Substitutions in a minibinder against a Xanthomonadaceae protein

The target is a protein, or possibly one domain of it, from the Xanthomonadaceae whole genome shotgun sequence NODE_51: MTDQQRLEHHSIFEYLYRDAGNFKTYGALLLTGYTPDADANVRACLEWGDQFVAEQVGVPVLCPEHWESVGEGPSDLDHAFHEFVGLRPATSQELNLPHAGSLQTLVARMQAARGRWDVTLSPNCDE

The starting design is a minibinder of 64 residues: GEYVTVTVTEPEEIDLEEAAKIALYQSLKAKNGKIKSVIKFFIDSEGRLILVRSYRKRVRRARQ

A model of the two together, with the target as the first chain:
């Protein structure tokens, strides 16, 4: 099995949390599976092209790490959305990251959420 | 140690995409009636879009 074949079997899901003051915290998940159309398929499900509710799709929430990093939180800058950056093949070095499930499961959760994103699943929702 | 919270105000150059995201997120907070942090935009003398924001920062307090 070549390194290229292993890379084609794994994805990196890249995302971030941006508060209303423009402070950013980045995250990445190593997932089993990869397809070239996965990035576009996920984007088609998102609000405004890249926003999603992490709690709704089983993606780890970045807010606790964010608040530790900025030294403050939760605050009136916080909200329910994370931003999708991209899906790409994992490099050989990235295969050492902890696995966070499968790409197939993530895409299915995104598709189920399309048009039904529910901000009340986030503790940062005002209601 | 003992920490205190201070307010920090600092400028940051941003691009239009970042400004649109910030405006969206602020509009979500305003619709819910929450008091939002003071966030201002301006164009500087070189034509750059500048975000000026106030945020709170925990700092280690000197011994009282």
């Amino acid at each position: 099995m070549t390194d290229q074949q292993r890379l084609e079997h794994h994805s990196i899901f890249e995302y971030l949390y941006r508060d209303a003051g423009n402070f950013k915290t980045y995250g990445a998940l190593l997932l089993t599976g990869y397809t070239p159309d996965a990035d576009a398929n996920v984007r088609a499900c998102l609000e405004w092209g890249d926003q999603f509710v992490a709690e709704q799709v089983g993606v780890p929430v970045l807010c606790p790490e964010h608040w530790e990093s900025v030294g403050e939180g939760p605050s009136d800058l916080d909200h329910a959305f994370h931003e999708f950056v991209g899906l790409r093949p994992a490099t050989s070095q990235e295969l050492n990251l902890p696995h966070a499930g499968s790409l197939q499961t993530l895409v299915a959760r995104m598709q189920a959420a399309r048009g039904r994103w529910d901000v009340t699943l986030s503790p940062n929702c005002d209601e | 140690g003992e920490y205190v919270t201070v307010t920090v105000t600092e400028p940051e150059e941003i691009d239009l995409e970042e400004a649109a995201k910030i405006a969206l997120y602020q509009s979500l907070k305003a619709k819910n009636g929450k008091i939002k942090s003071v966030i201002k935009f301006f164009i500087d003398s070189e034509g750059r879009l500048i975000l000026v924001r106030s945020y709170r920062k925990r700092v280690r307090r000197a011994r009282q």

The site includes a target hairpin from Arg18 to Lys24, whose turn exposes Ala20, Gly21, Asn22 and Phe23. Nearby strands carry Trp48, Asp50, Gln51 and Glu83, and an acidic loop presents Glu72, Asp76 and Asp78 alongside Leu77. The binder meets this surface with a helix, the following loop and its strands.

All structures and binding effects here are computed predictions, not experimental measurements. Each variant is made from, and compared with, the working design, the best so far.

The first variant combines Ile22Thr, Arg53Phe and Tyr55Ser. On the binder's helix, Ile22 rests against target Asn22. On its third strand, Arg53 hydrogen bonds to the target's Gly21 backbone and, like Tyr55, lies against Phe23. With these substitutions, the predicted hold on the target loosens sharply. No reliable bound arrangement emerges, and the blame cannot be apportioned.

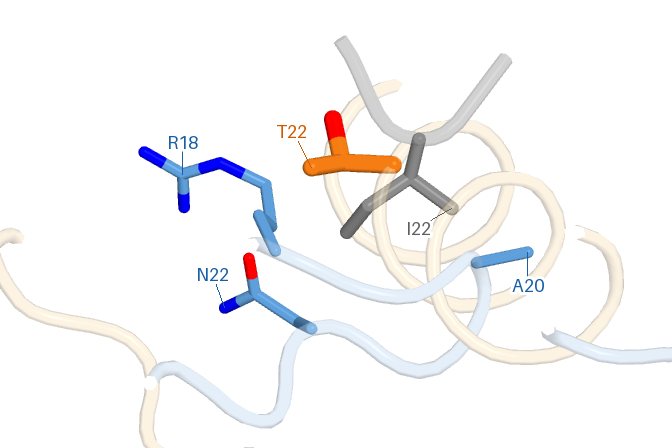
Ile22Thr overlaid on the earlier pose, with the old side chain gray, the new one orange, and target Arg18, Ala20 and Asn22 blue. In every panel, a dashed line is a polar contact in that particular model; the discussion ignores those that don't recur across predictions.

Glu12Arg replaces a first-strand residue that hydrogen bonds to target Asn22. The affinity prediction shows no real departure from the working design. Arg12 bonds to the target's Gly21 backbone and leans on Phe23, while binder Arg53 loses its own Gly21 bond, so gains and losses may cancel.

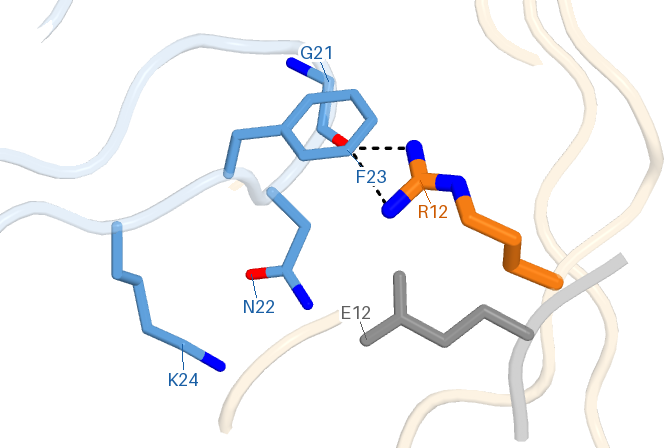
Glu12Arg beside target Gly21, Asn22, Phe23 and Lys24.

Ile22Ser changes only the helix residue that rests on target Asn22. Predicted affinity decreases greatly, and the binder cannot be placed with confidence. Serine is small and polar, which suggests that this position needs nonpolar bulk against the hairpin, as the earlier threonine result also allows.

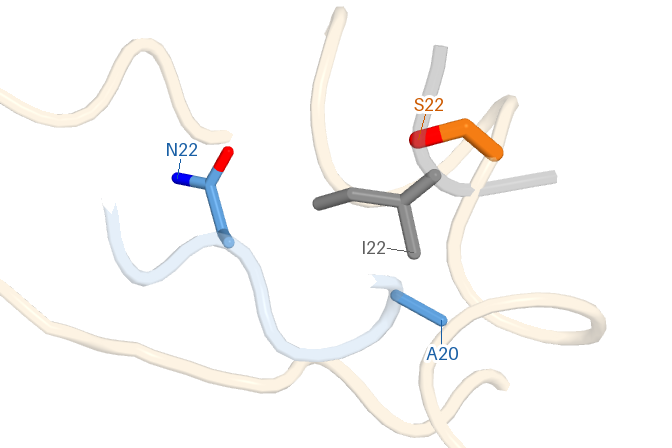
Ile22Ser overlaid on the earlier pose, near target Ala20 and Asn22.

Lys29His, Asn32His and Arg53Met come together. Binder Lys29 touches target Asp76 and Asp78 and forms a salt bridge with Asp126, Asn32 hydrogen bonds to that same aspartate, and Arg53 meets Gly21 and Phe23. The modelled hold becomes far looser, leaving no trustworthy complex. Removing positive charges near an acidic surface may contribute, but no single cause is isolated.

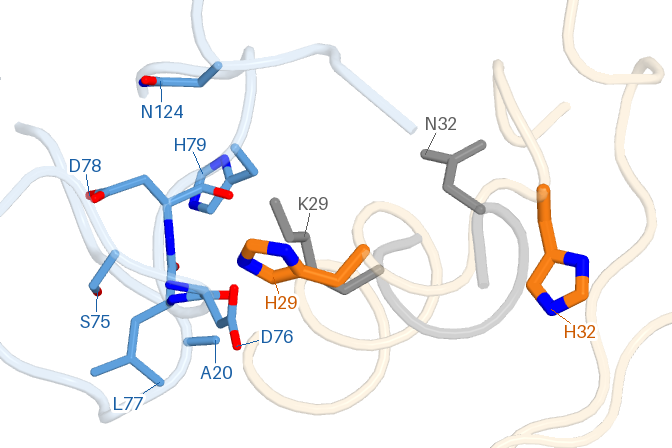
Lys29His and Asn32His near target Asp76, Leu77 and Asp78.

Lys36Ala shortens a binder loop residue that only grazes target Asp76. Computed affinity stays level. Ala36 bonds to Asp76 through its backbone, so the lysine side chain appears dispensable.

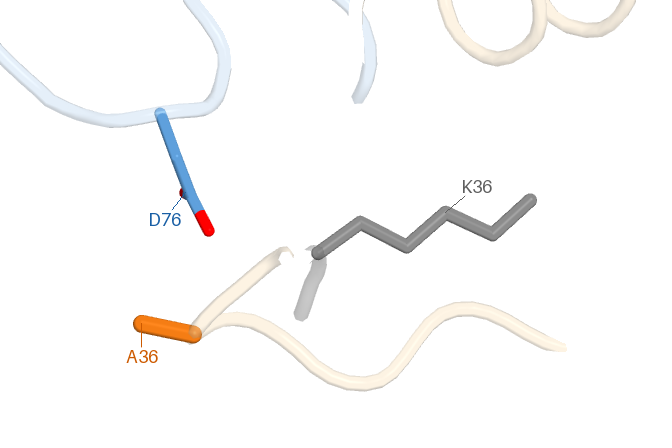
Lys36Ala at target Asp76, with the old binder overlaid on the new pose.

The next variant carries Glu12Trp, Leu24Gln and Arg56Tyr. The old residues contact target Asn22, Trp48 and Glu72, respectively. Relative to the working design, expected affinity decreases. Trp12 lies on target Phe23, Gln24 hydrogen bonds to Gln51, and Tyr56 finds no lasting partner. Binder Glu18, Tyr25 and Arg53 also lose hydrogen bonds, and the new contacts seem not to repay the losses.

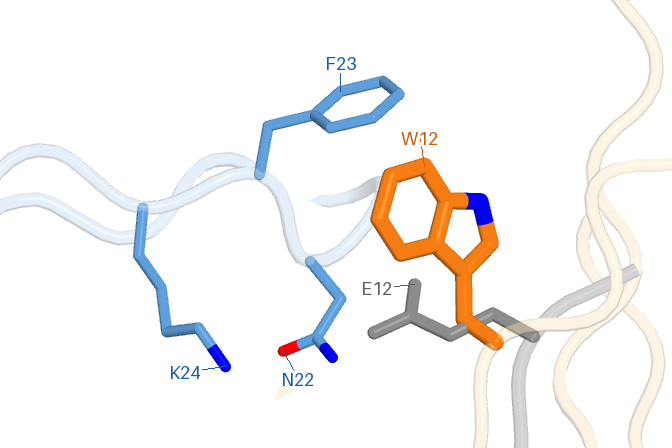
Glu12Trp beside target Asn22, Phe23 and Lys24.

Gln26Leu and Arg53Lys alter a helix residue that brushes target Ala20 and the arginine at target Gly21 and Phe23. With this pair, the predicted hold tightens, and the variant becomes the working design. Leu26 settles against Ala20, Lys53 keeps Phe23 while bonding to the Asn22 backbone, and binder Leu51 also reaches Asn22. Leucine plausibly suits the alanine methyl group better than an amide does, though neither substitution is tested alone.

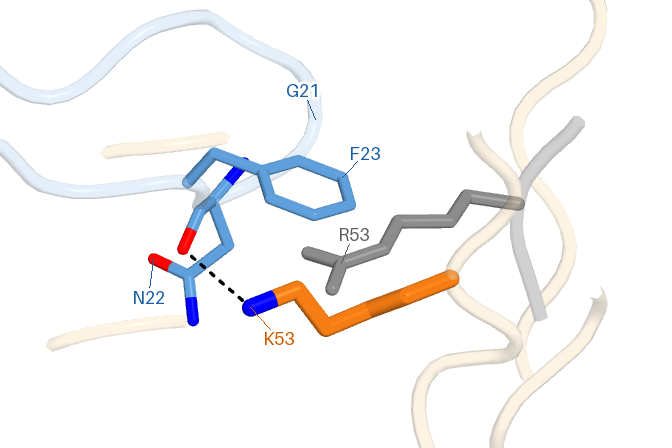
Arg53Lys beside target Gly21, Asn22 and Phe23.

Ile35Leu reshapes a binder loop residue in marginal contact with target Asp76. The affinity prediction is an improvement, and the substitution is carried forward. Leu35 merely skims Asp76 and Leu77, so the contacts do not explain the gain.

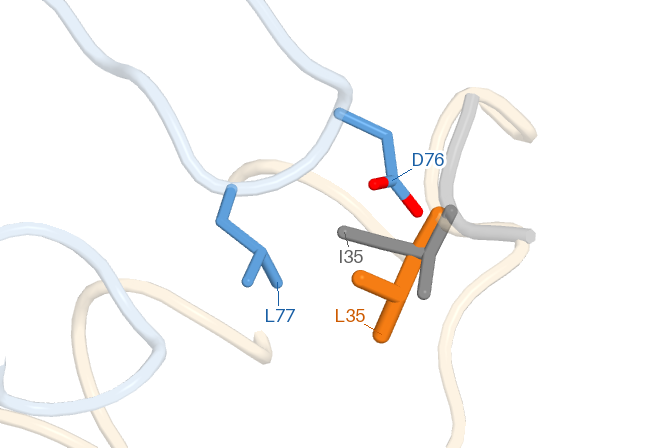
Ile35Leu near target Asp76 and Leu77.

Pro11Arg comes with the reversions Leu35Ile and Lys53Arg. Binder Pro11 has no stable target contact, Leu35 skims the acidic loop, and Lys53 engages target Asn22 and Phe23. Predicted affinity increases, making this the working design. Arg53 regains the Gly21 backbone, Ile35 grazes Asp76, and Arg11 has no steady partner. Long-range attraction to the acidic target is conceivable, but the contacts offer no clear explanation.

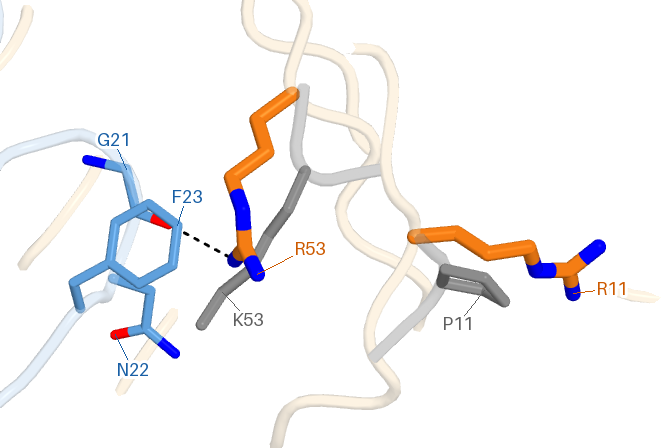
Lys53Arg and Pro11Arg, with target Gly21, Asn22 and Phe23.

Glu12His replaces a glutamate that now forms a salt bridge with target Lys24 as well as bonding to Asn22. The computed hold loosens greatly. His12 lies against Phe23 and keeps neither interaction. Arginine, tolerated here in an earlier background, supplied a replacement hydrogen bond, whereas histidine and tryptophan do not. The position may therefore need a polar link to the hairpin.

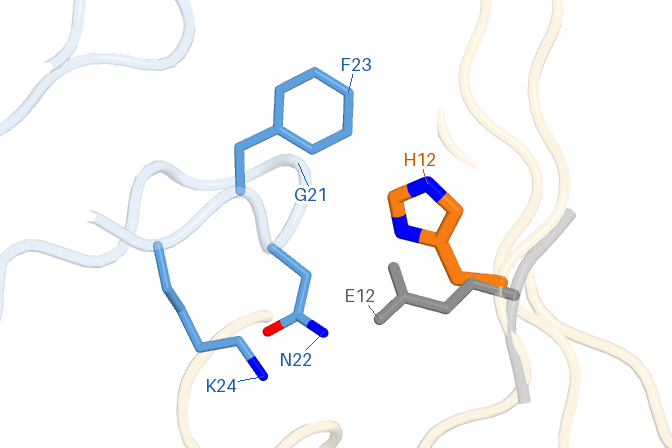
Glu12His beside target Asn22, Phe23 and Lys24.

Ile39Phe and Arg53Phe change a second-strand residue lightly touching target Ala20, Gly21 and Leu77, and the arginine bonded to Gly21. The prediction is a steep decline in affinity. Phe39 presses on Ala20 and Leu77, while binder Lys29 and Ser37 lose contact with Leu77. Phe53 still covers Gly21 and Phe23, but its ring cannot donate the hydrogen bond. Crowding, the missing bond or both may be responsible.

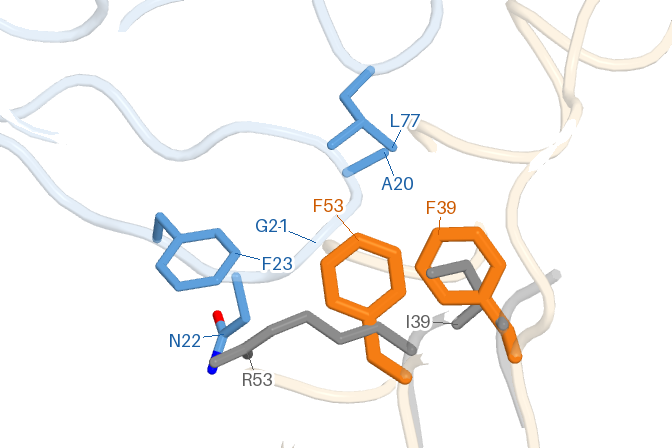
Arg53Phe and Ile39Phe near target Ala20, Gly21, Phe23 and Leu77.

Lys36Arg revisits the loop residue whose backbone now bonds to target Asp76. Modelled affinity is maintained. Arg36 keeps that bond, as expected of a main-chain contact that alanine also makes.

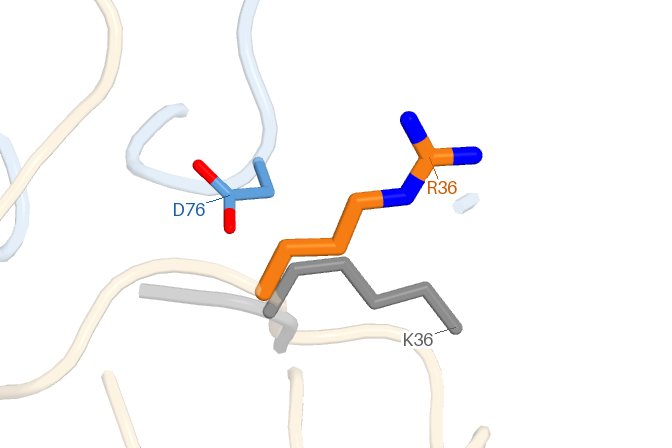
Lys36Arg beside target Asp76.

Lys21Arg alters a helix residue that forms salt bridges with target Asp50 and Glu83, close to the positive Arg18. The predicted hold is essentially unchanged. Arg21 keeps the same partners, suggesting that either positive side chain serves.

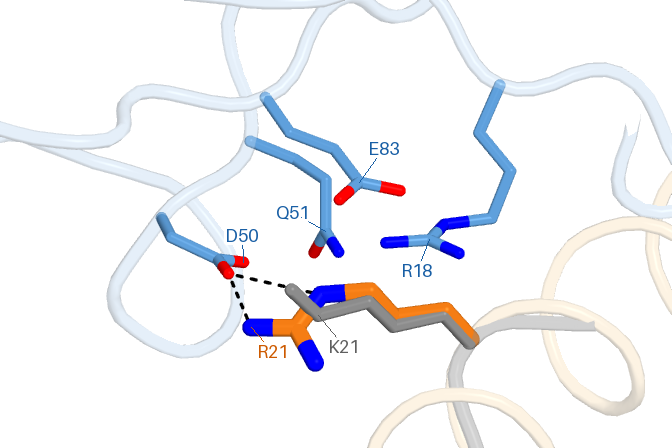
Lys21Arg among target Arg18, Asp50, Gln51 and Glu83.

Arg58Asn changes a third-strand residue that scarcely reaches target Glu72. Computed affinity shows little departure from the working design. Asn58 makes a backbone hydrogen bond to Glu72, which seems to add little at the edge of the site.

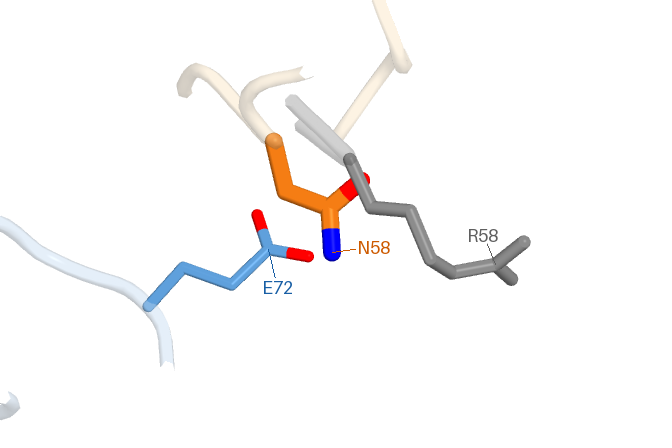
Arg58Asn beside target Glu72.

Lys29Leu replaces the helix lysine that lies along target Asp76, Leu77 and Asp78, bonds to the Asp78 backbone and pairs with Asp126. Predicted affinity increases, and the substitution joins the working design. Leu29 keeps only Leu77, while binder Ile22 gains contact with target Arg18 and Ala20. A nonpolar pairing may be worth more here than polar contacts that require stripping water from a charge.

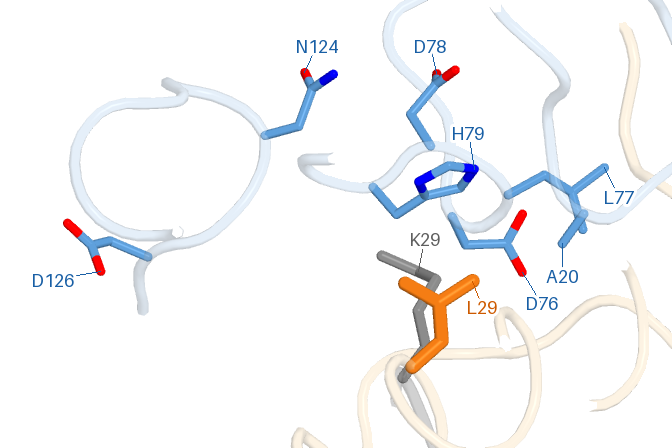
Lys29Leu near target Asp76, Leu77, Asp78 and Asp126.

Ser37Tyr changes a loop residue that bonds to target Asp76 through both backbone and side chain and touches Leu77. With tyrosine, the modelled hold loosens markedly. The ring lies against both residues, but the hydrogen bonds disappear, and binder Ile22 and Tyr55 lose hairpin contacts. The added bulk probably shifts the binder on the site.

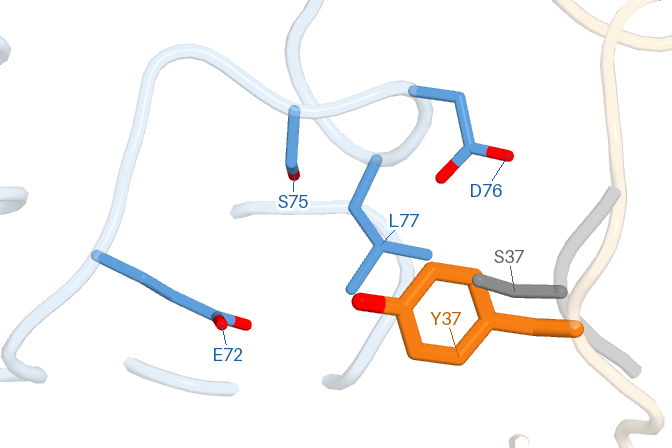
Ser37Tyr near target Glu72, Asp76 and Leu77.

Asn32Gly removes a side chain at the end of the binder's helix that by now has no persistent target contact. The affinity prediction is about the same. Gly32 just grazes target Asp126, so there was probably little to lose.

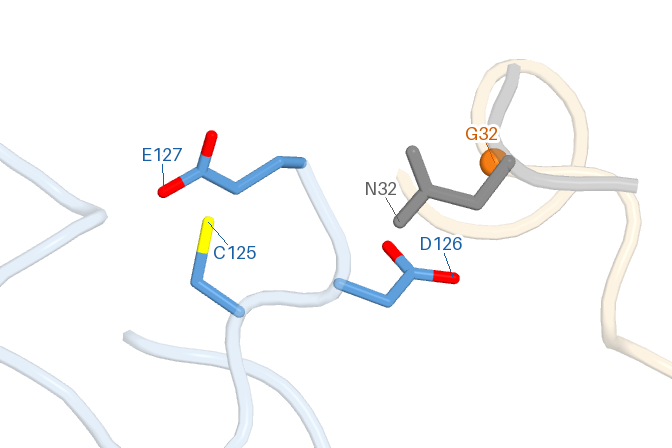
Asn32Gly near target Cys125, Asp126 and Glu127.

Asn32Lys puts a positive charge in place of that unengaged asparagine. Expected affinity is maintained. Lys32 only brushes target Cys125 and Asp126, and likely remains mostly in water.

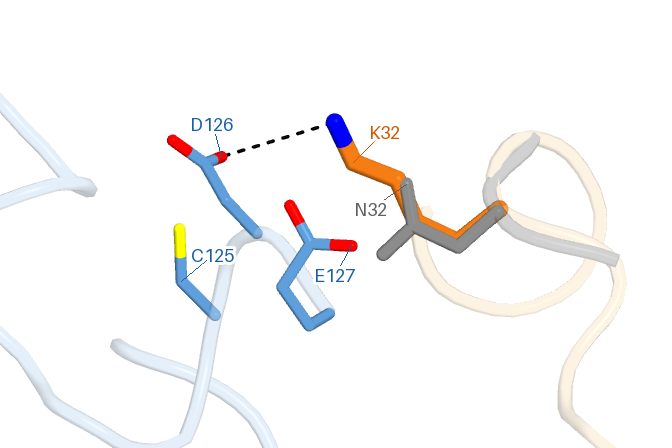
Asn32Lys near target Cys125, Asp126 and Glu127.

Asn32Arg gives the same free position a longer charged side chain. The predicted hold is about as firm as before. Arg32 bonds to the backbone of target Asp76 and Asp78 and touches Asp126, but the cost of ordering and desolvating it may offset these contacts.

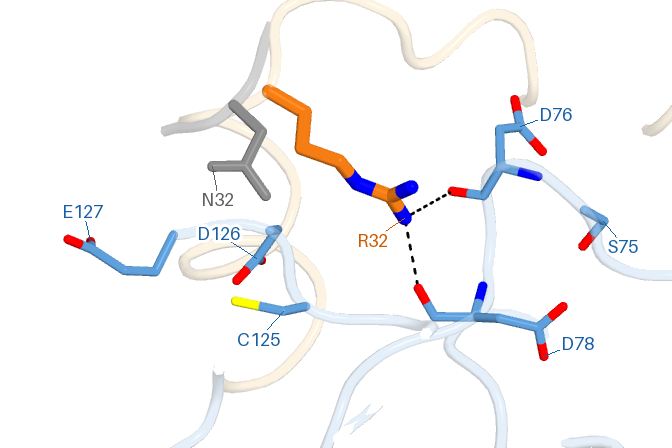
Asn32Arg near target Asp76, Asp78 and Asp126.

The best design overall carries Pro11Arg, Gln26Leu and Lys29Leu. Its interface is modelled with confidence, and it is predicted to bind far better than the start. Its sequence is: GEYVTVTVTEREEIDLEEAAKIALYLSLLAKNGKIKSVIKFFIDSEGRLILVRSYRKRVRRARQ

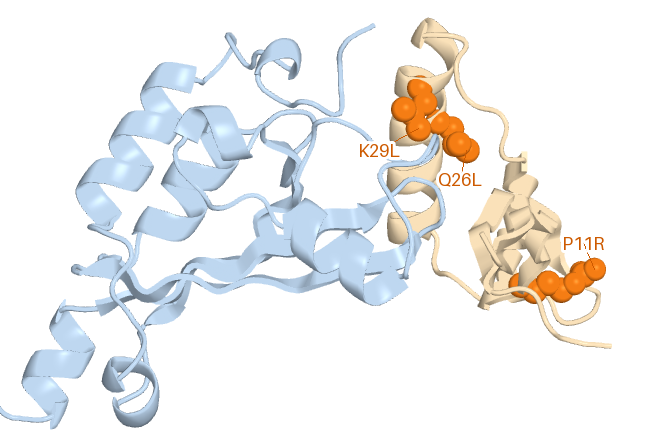
The final complex, with the target pale blue, the binder pale orange and the side chains that differ from the start as orange spheres.

Against this target, the predictions favor a binder helix with a nonpolar face: Ile22 on the target hairpin, Leu29 on Leu77, and probably Leu26 near Ala20. In the model, binder Leu24 and Leu28 cover target Trp48, and Tyr25 bonds to Gln51 and Glu83, although none of these is tested alone. Complementary charges flank this face, with lysine or arginine at binder position 21 facing target Asp50 and Glu83, and binder Glu18 facing Arg18 and Lys24.

Outside the helix, the predictions favor a small hydrogen-bonding serine at binder position 37 for target Asp76, a polar link to the hairpin from position 12, and a long hydrogen bond donor at 53, which joins Tyr55 against target Phe23. Binder positions 32, 36 and 58 tolerate the substitutions tried, and Arg11 is retained without an evident contact. The predictions argue against a small polar residue at 22, a bulky ring at 37 and histidine at 12, and, less certainly because other substitutions always accompany them, nonpolar residues at 53.